User: The target is a DUF2188 domain-containing protein from Dyella.

Target sequence: MVIYSLRQSPDGDWSIRRDSATLFSQLRLGPAIQLARETARDEYNRSGRSTCVEMPGPASTIRLAQYAHPGQVLPIQSAVA

Starting antibody Fv, numbered sequentially along each chain: VH: QVQLQESGPGLVKPSETLSLTCTVSGFPVSISNWHWVRQAPGKGLEWLGVIDKDGNTNYNTPFTSRLTISVDTSKNQFSLKLSSVTAADTAVYYCARMIVRALDHWGQGTLVTVSS VL: EIVLTQSPDFQSVTPKEKVTITCRASQSVAQIDHWYQQKPDQSPKLLIKHANQLASGIPSRFSGSGSGTDFTLTINSLEAEDAATYYCQQGLRYPSTFGQGTKLEIK

Predicted starting complex, target first:
Amino acid sequence: MVIYSLRQSPDGDWSIRRDSATLFSQLRLGPAIQLARETARDEYNRSGRSTCVEMPGPASTIRLAQYAHPGQVLPIQSAVA
Amino acid sequence: QVQLQESGPGLVKPSETLSLTCTVSGFPVSISNWHWVRQAPGKGLEWLGVIDKDGNTNYNTPFTSRLTISVDTSKNQFSLKLSSVTAADTAVYYCARMIVRALDHWGQGTLVTVSS
Amino acid sequence: EIVLTQSPDFQSVTPKEKVTITCRASQSVAQIDHWYQQKPDQSPKLLIKHANQLASGIPSRFSGSGSGTDFTLTINSLEAEDAATYYCQQGLRYPSTFGQGTKLEIK
């Protein structure tokens, strides 16, 4: 499963990584979430490979989206405040 | 593979509504975002607008009062309506698929002439 | 609205030469700058996506670079078939915008 992760820089802007590679940077959070979800969905639709979008939460990683065949979908967790 | 085809009248009278349909084959219209772009003769590309899988739209500023983009998932099509046309709306109209913010597939284009 | 300004507007070039076309955005578009090639009477074709990624089926003589506001399309060793108009596009923010185009002709 390919993981797209959101990371915040020290300057407060956001980046999107596909596994360990940074794809996009210098984004505001809203656009970063939207772009990460679109990118993950489009990779799934093109390749059939399962993808998901994650960001760090206070106690654990939060999964924002997942794209997979039926029966491979894991529950999407609510954001942790 | 993925193919996009514009269809509609090539001639539209001034003040009437220009109506075009893009038929998508090889890919579900429900799982991507779809754009309209036009090009007046001898001019550059002009982005008109987008519709997403949920029916949400965004239109280029000059067109917000005249442009409607819609999707028909049962026919695997999306459409453009441009009301109150003038000669300035004469252009080749393209439909396009967006993948990760890039327009990776384009239709062949259809010329629409606005003339009495 | 984010304005994209290409340079030059027009260039007449000799085959085998290196060609550089620039695109400047009025504000940062991160890496969401794309390049399209349009030959006469044809639809635009995606060449480069996300500043530097070659699109499927595009020859390796094409490359892109840049981030933020300044982007470059490079054609290494120009071929006669590369005579076309080239457009940059930003896809980060709506309304999406195109540059005014750069027409390349063969000497």
């Amino acid at each position: 499963m390919v993981i797209y992760s959101l990371r915040q820089s020290p300057d407060g802007d956001w980046s999107i990584r596909r596994d360990s590679a940074t794809l996009f940077s210098q984004l505001r959070l809203g656009p970063a979430i939207q772009l990460a979800r679109e990118t993950a969905r489009d990779e799934y639709n093109r390749s059939g490979r399962s993808t998901c979008v994650e960001m760090p939460g206070p106690a654990s990683t939060i999964r924002l989206a997942q794209y997979a065949h039926p029966g491979q979908v894991l529950p999407i967790q609510s954001a942790v405040a | 593979q993925v193919q996009l085809q514009e269809s509609g009248p090539g001639l539209v009278k001034p003040s009437e509504t220009l109506s075009l349909t893009c038929t998508v084959s090889g890919f579900p219209v429900s799982i991507s975002n779809w754009h309209w772009v036009r090009q007046a003769p001898g001019k550059g590309l002009e982005w008109l607008g987008v519709i997403d899988k949920d029916g949400n739209t965004n239109y280029n500023t000059p067109f917000t009062s005249r442009l409607t983009i819609s999707v028909d998932t049962s026919k695997n099509q999306f459409s453009l309506k441009l009301s109150s046309v003038t000669a300035a709306d004469t252009a080749v109209y393209y439909c396009a698929r967006m993948i990760v913010r890039a327009l990776d597939h384009w239709g062949q284009g259809t010329l629409v002439t606005v003339s009495s | 609205e984010i304005v994209l300004t290409q340079s030059p507007d027009f260039q007449s070039v000799t085959p085998k030469e290196k060609v550089t076309i620039t695109c400047r955005a009025s504000q940062s578009v991160a890496q969401i700058d794309h390049w399209y090639q349009q030959k006469p009477d044809q639809s635009p074709k995606l060449l480069i996506k996300h500043a530097n990624q070659l699109a499927s089926g595009i020859p390796s003589r094409f490359s892109g670079s840049g981030s933020g506001t300044d982007f470059t399309l490079t054609i290494n060793s120009l071929e006669a078939e590369d005579a076309a108009t080239y457009y940059c596009q930003q896809g980060l923010r709506y309304p999406s915008t195109f540059g005014q185009g750069t027409k390349l002709e063969i000497k």

Expert: Every structure here, and every gain, loss or tie, is computed rather than measured.

User: The first variant changes VH isoleucine 99 to lysine and VL glutamine 31 to tyrosine. Ile99 rests against target Asp42 and Arg46, while Gln31 touches target Phe24 and hydrogen-bonds to Ser25. Tell me plainly whether this helps or harms binding.

Expert: It is predicted to harm it. The variant has no reliable placement, so its contacts are unknown. Lysine may be repelled by target Arg46, or tyrosine may forfeit the hydrogen bonds, but neither edit can be singled out.

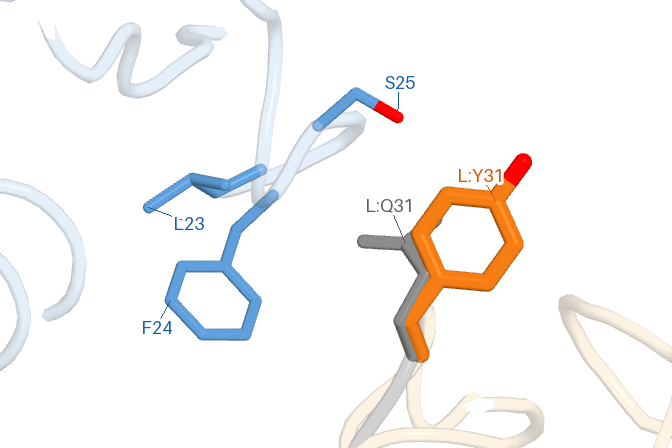
VL glutamine 31 to tyrosine, overlaid on the earlier pose, with the old side chain gray, the new one orange and target Leu23, Phe24 and Ser25 blue. Here and below, any dashes link polar atoms that lie close in one sampled model; a bond that most other predictions lack is treated as absent in the text.

User: What happens with VH isoleucine 31 to arginine? Ile31 lies against target Asn45 and makes a backbone hydrogen bond to it.

Expert: Predicted binding deteriorates, so the start remains the incumbent. No dependable bound arrangement emerges, leaving no contacts to explain why arginine fares poorly in this setting.

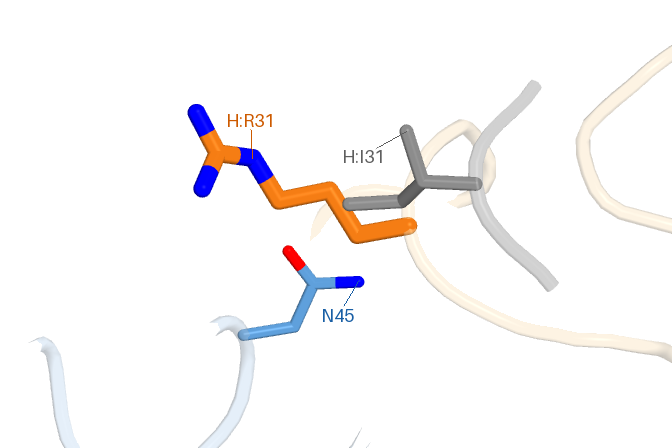
VH isoleucine 31 to arginine, beside target Asn45.

User: What would you anticipate from VH isoleucine 31 to glutamate with VL histidine 50 to phenylalanine? The old residues touch target Asn45 and Phe24, respectively.

Expert: A decline in computed binding. The complex is too uncertain to show new contacts, and either edit could be responsible.

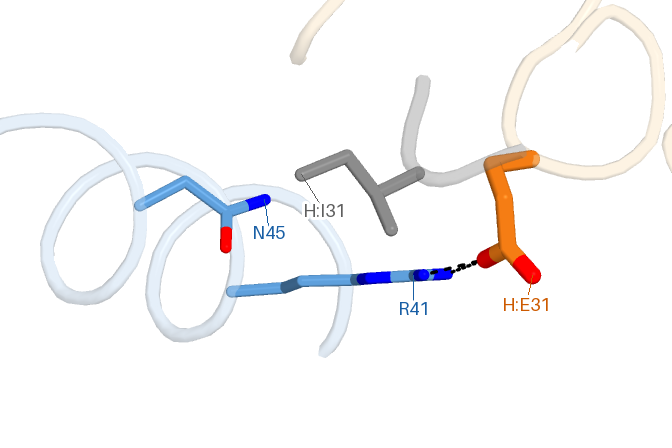
VH isoleucine 31 to glutamate, with target Arg41 and Asn45.

User: Does VH valine 100 to asparagine help or harm? This CDR-H3 valine nestles against target Phe24, Thr39 and Asp42, with a backbone hydrogen bond to Asp42.

Expert: It harms predicted binding. The variant cannot be placed with confidence, but a polar amide is plausibly a poor substitute for a compact hydrocarbon beside the ring of target Phe24, since burying an amide costs it its water partners.

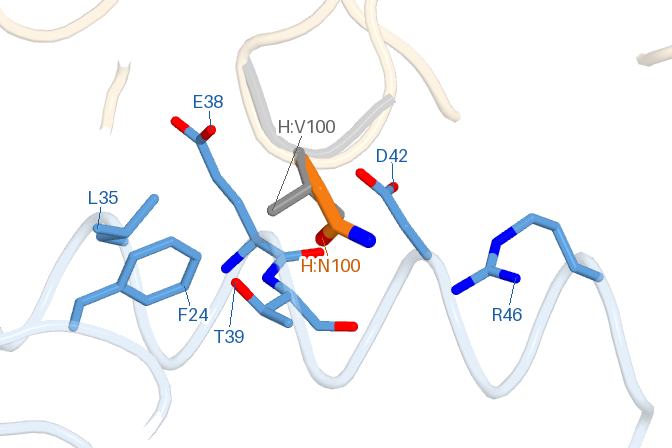
VH valine 100 to asparagine, overlaid on the earlier pose near target Phe24, Thr39 and Asp42.

User: What happens with VL glutamine 31 to lysine alone? That is the CDR-L1 residue meeting target Phe24 and Ser25.

Expert: Binding is expected to deteriorate. There is no trustworthy structure to inspect, though lysine's longer, charged side chain may be unable to reproduce the amide's hydrogen bonding with target Ser25.

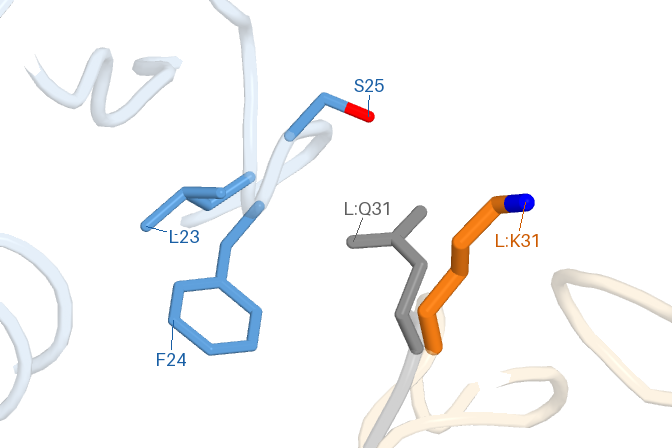
VL glutamine 31 to lysine, overlaid on the earlier pose beside target Leu23, Phe24 and Ser25.

User: What would you anticipate from VH methionine 98 to serine? Met98, in CDR-H3, only grazes target Glu38.

Expert: A predicted improvement, and this variant becomes the incumbent. Serine hardly reaches Glu38 either, so the differences lie elsewhere. VH Asn33 gains hydrogen bonds to target Glu38 and Arg41, and VL Leu92 meets target Pro31. VL Gln31 loses a hydrogen bond to target Ser25 but keeps the one to its backbone. Removing bulk probably lets the neighbouring loops settle against the target helix.

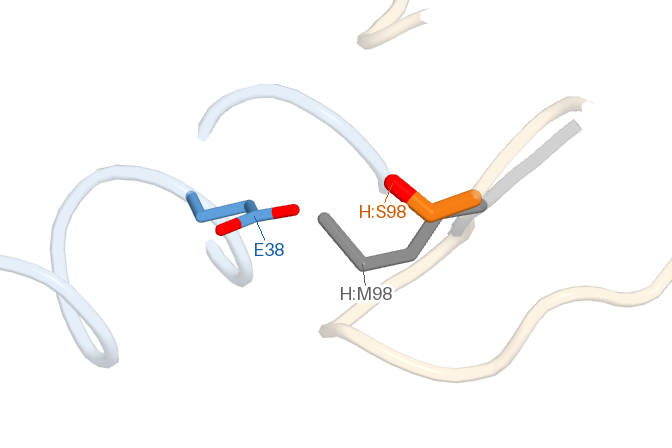
VH methionine 98 to serine, near target Glu38.

User: Does VH lysine 53 to glutamate with VL histidine 50 to leucine help or harm? Lys53, in CDR-H2, lies against target Arg41, and His50, in CDR-L2, against target Phe24.

Expert: It harms predicted binding greatly. Glu53 forms a salt bridge with Arg41, and Leu50 still touches Phe24. However, VH Ile31 loses its backbone hydrogen bond to target Asn45, VL Ala30 leaves target Leu27, and VL Ser67 loses a hydrogen bond to target Gln26. These scattered losses may outweigh the new charge pair, though which edit causes them is unclear.

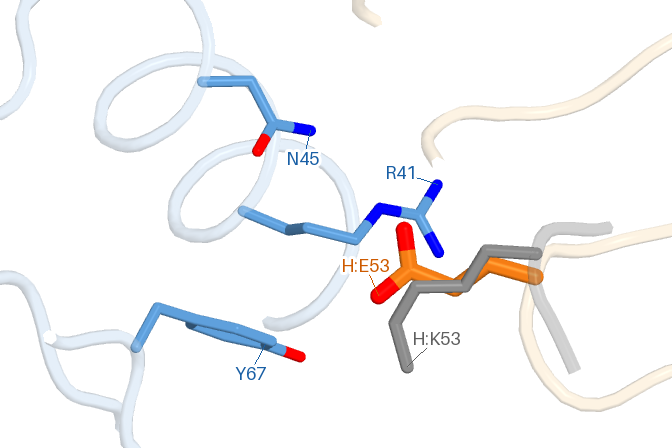
VH lysine 53 to glutamate, with target Arg41, Asn45 and Tyr67.

User: What happens with VH asparagine 33 to glutamine? This CDR-H1 residue hydrogen-bonds to target Glu38 and Arg41.

Expert: Predicted binding stays about level, and the incumbent keeps asparagine. The longer amide merely brushes those residues, and VH Lys53 parts from target Arg41, while VL Gln31 regains its lost hydrogen bond to target Ser25. The changes may roughly cancel.

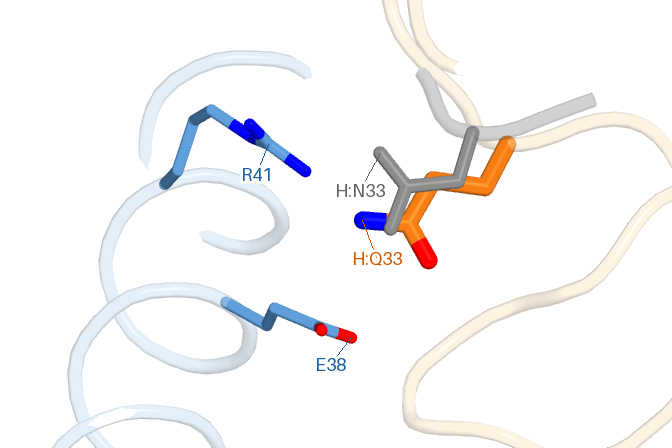
VH asparagine 33 to glutamine, facing target Glu38 and Arg41.

User: What would you expect from VH arginine 101 to tyrosine? Arg101, in CDR-H3, lies along target Glu38 and forms a salt bridge with it.

Expert: A large decline in predicted binding. No convincing bound structure remains. Neutral tyrosine cannot replace the salt bridge, which suggests that this charge pair anchors the loop to the helix.

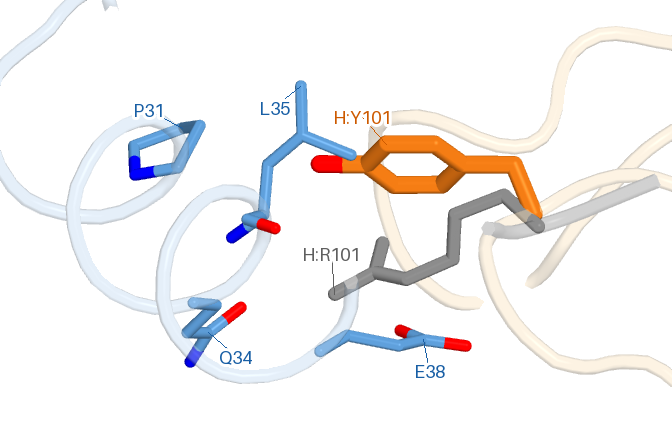
VH arginine 101 to tyrosine, overlaid on the earlier pose near target Gln34, Leu35 and Glu38.

User: Does VH isoleucine 31 to glutamine with VH lysine 53 to aspartate help or harm? The old residues contact target Asn45 and Arg41, respectively.

Expert: It helps, by prediction, and both edits join Ser98 in the incumbent. VH Gln31 preserves the contact and backbone hydrogen bond with Asn45, while Asp53 stays against Arg41 and adds a salt bridge. Replacing like charges with opposite ones is a plausible reason, but neither edit is isolated, and glutamate forms that bridge too in a losing pair.

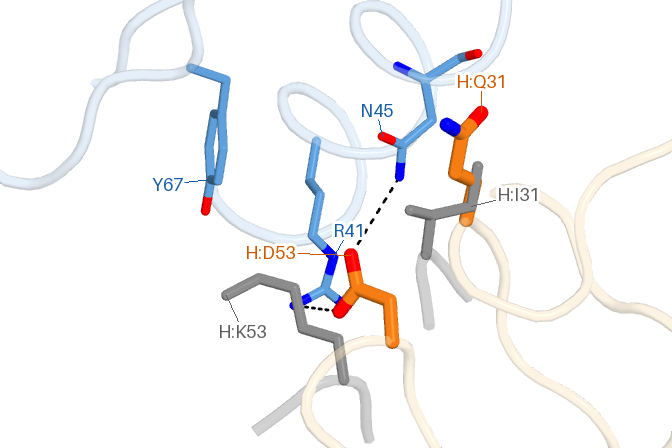
VH lysine 53 to aspartate and isoleucine 31 to glutamine, with target Arg41, Asn45 and Tyr67.

User: What happens with VL glutamine 31 to phenylalanine? The glutamine currently touches target Phe24 and hydrogen-bonds to the Ser25 backbone.

Expert: Modelled binding deteriorates sharply. The ring gives up both interactions and leans on target Gln26 instead. This stretch of target backbone seems to need a polar partner, which phenylalanine cannot be.

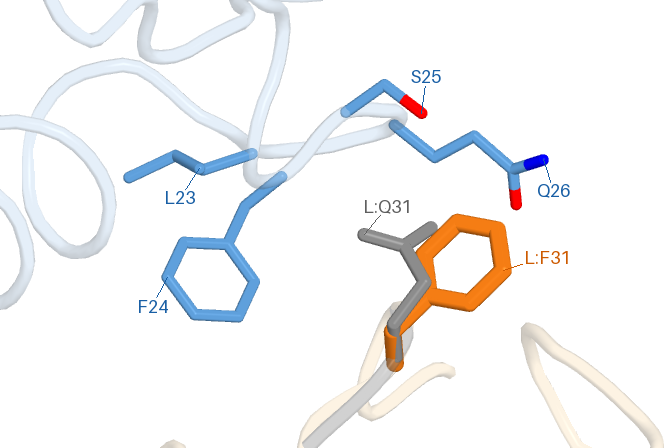
VL glutamine 31 to phenylalanine, beside target Phe24, Ser25 and Gln26.

User: What would you anticipate from VH asparagine 33 to isoleucine with VL glutamine 31 to glycine? Asn33 now hydrogen-bonds to target Glu38, and that glutamine engages target Phe24 and Ser25.

Expert: A steep predicted decline. Isoleucine touches Glu38 without hydrogen bonding, glycine makes no lasting contact, and VL Leu92 slips away from target Pro31. Both edits remove a polar interaction, so they may share the cost.

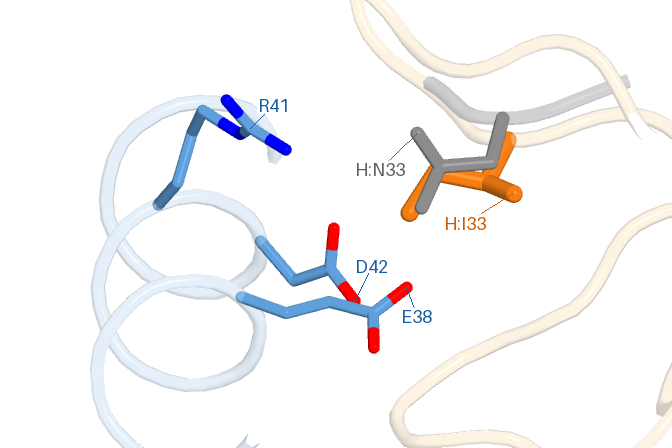
VH asparagine 33 to isoleucine, with target Glu38, Arg41 and Asp42.

User: Does VL glutamine 31 to asparagine help or harm, at that same contact with target Phe24 and Ser25?

Expert: It harms computed binding severely. Asparagine still touches Phe24, but hydrogen-bonds to the backbone of target Leu23 instead of Ser25, and VL Ala30 loses target Leu27. An amide alone is apparently insufficient: glutamine's extra carbon probably supplies the reach that keeps the loops aligned.

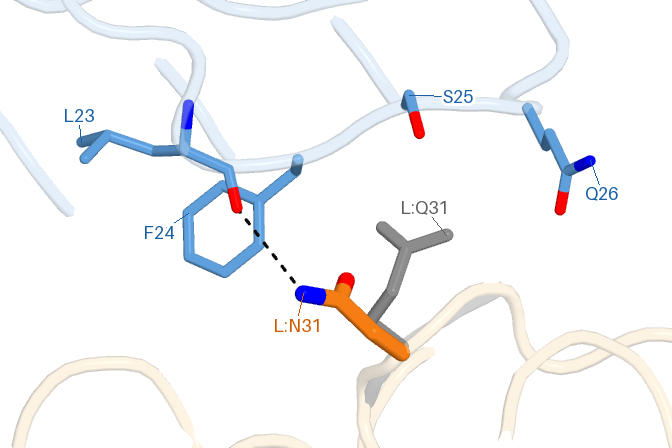
VL glutamine 31 to asparagine, beside target Leu23, Phe24 and Ser25.

User: What happens with VH glutamine 31 to threonine? This glutamine rests on target Asn45 and makes a backbone hydrogen bond there.

Expert: Binding is predicted to stay roughly level, so glutamine remains. Threonine keeps both interactions, probably because a backbone hydrogen bond demands no particular side chain.

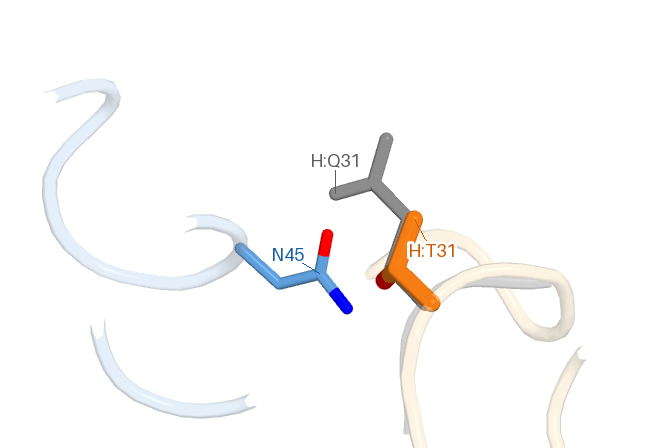
VH glutamine 31 to threonine, next to target Asn45.

User: What would you expect from VL leucine 92 to glutamine? This CDR-H3-independent contact comes from CDR-L3, where leucine covers target Leu27 and Pro31.

Expert: A large drop in predicted binding. Glutamine only skims those residues. They form a nonpolar patch, which likely suits leucine's branched hydrocarbon and offers an amide little.

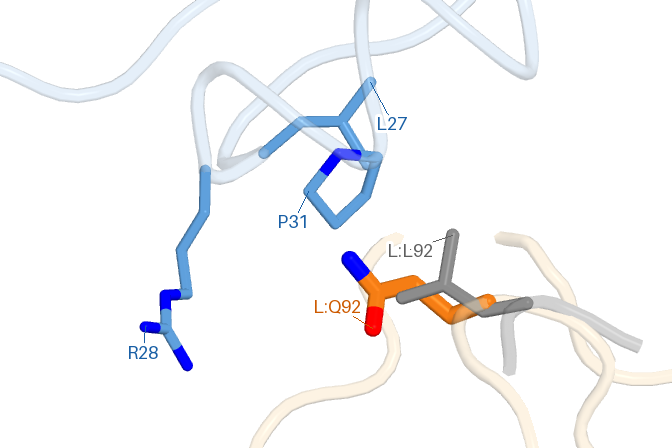
VL leucine 92 to glutamine, with target Leu27, Arg28 and Pro31.

User: Does VH asparagine 33 to aspartate with VL glutamine 31 to lysine help or harm? The old residues hydrogen-bond to target Glu38 and the Ser25 backbone, respectively.

Expert: It is predicted to harm binding. Asp33 gains a salt bridge with target Arg41 but sits close to the similarly negative Glu38. Lys31 finds no stable partner, and VL Ala30 loses target Leu27. Repulsion may contribute, but the lysine also loses on its own in the starting design, so aspartate's effect is unresolved.

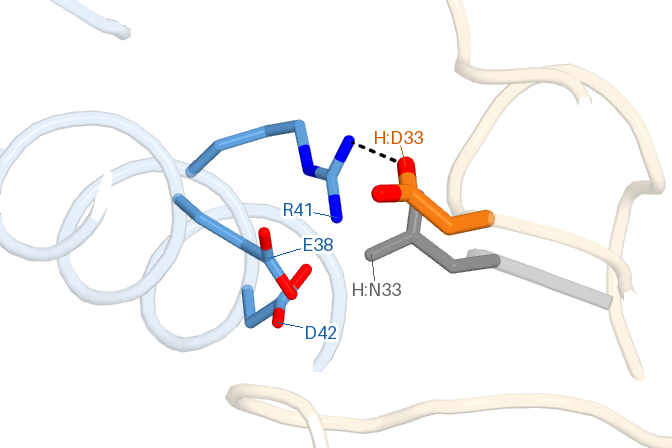
VH asparagine 33 to aspartate, among target Glu38, Arg41 and Asp42.

User: What happens with VH glutamine 31 to arginine, at the contact with target Asn45?

Expert: Predicted binding improves, making this the incumbent. Arginine retains the contact and backbone hydrogen bond with Asn45. Elsewhere, VH Asp52 gains a salt bridge with target Arg41, VH Asn33 trades its hydrogen bond to target Glu38 for one to Asp42, and VH Ile99 leaves Asp42. The benefit therefore looks indirect. Arginine here loses in the starting design, so its value probably depends on the surrounding edits.

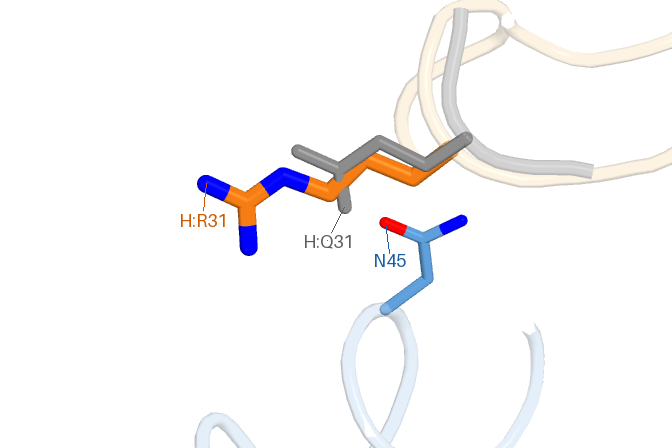
VH glutamine 31 to arginine, against target Asn45.

User: Which design ranks best overall?

Expert: The one carrying VH Arg31, Asp53 and Ser98, with VL unchanged. Its predicted binding is far better than the start's, and its interface is modelled with confidence.

Its sequence: VH: QVQLQESGPGLVKPSETLSLTCTVSGFPVSRSNWHWVRQAPGKGLEWLGVIDDDGNTNYNTPFTSRLTISVDTSKNQFSLKLSSVTAADTAVYYCARSIVRALDHWGQGTLVTVSS VL: EIVLTQSPDFQSVTPKEKVTITCRASQSVAQIDHWYQQKPDQSPKLLIKHANQLASGIPSRFSGSGSGTDFTLTINSLEAEDAATYYCQQGLRYPSTFGQGTKLEIK

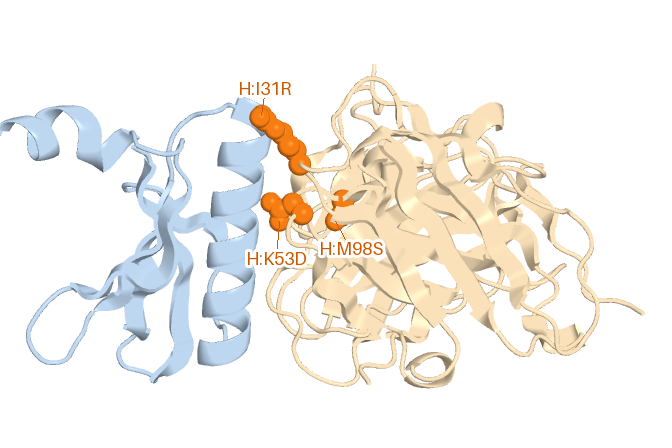
The whole final complex, with the target pale blue, the binder pale orange and side chains that differ from the start as orange spheres.

User: What does this target want from a binder?

Expert: Along the target helix, the predictions favor complementary charges: positive VH Arg101 for target Glu38, and negative VH Asp52 and Asp53 for target Arg41. A neutral amide at VH 33 suits the mixed charges nearby, and small serine is preferred to methionine at VH 98. VH 31 holds target Asn45 through a backbone hydrogen bond and accepts several side chains, with arginine favored only in the design that has VH Ser98 and Asp53.

On the nonpolar surface, they favor hydrophobic side chains: VH Val100 and VL Ile32 around target Phe24, and VL Ala30 and Leu92 at target Leu27, although Ile32 and Ala30 are never varied. VL His50 also meets Phe24, and its replacements appear only in losing pairs. VL 31 is best left as glutamine, which reaches the target Ser25 backbone.

The predictions argue against polar amides at VH 100 or VL 92, tyrosine in place of the charge at VH 101, and shorter, aromatic or positive side chains at VL 31. They also suggest that a new salt bridge is not enough when neighbouring contacts are lost.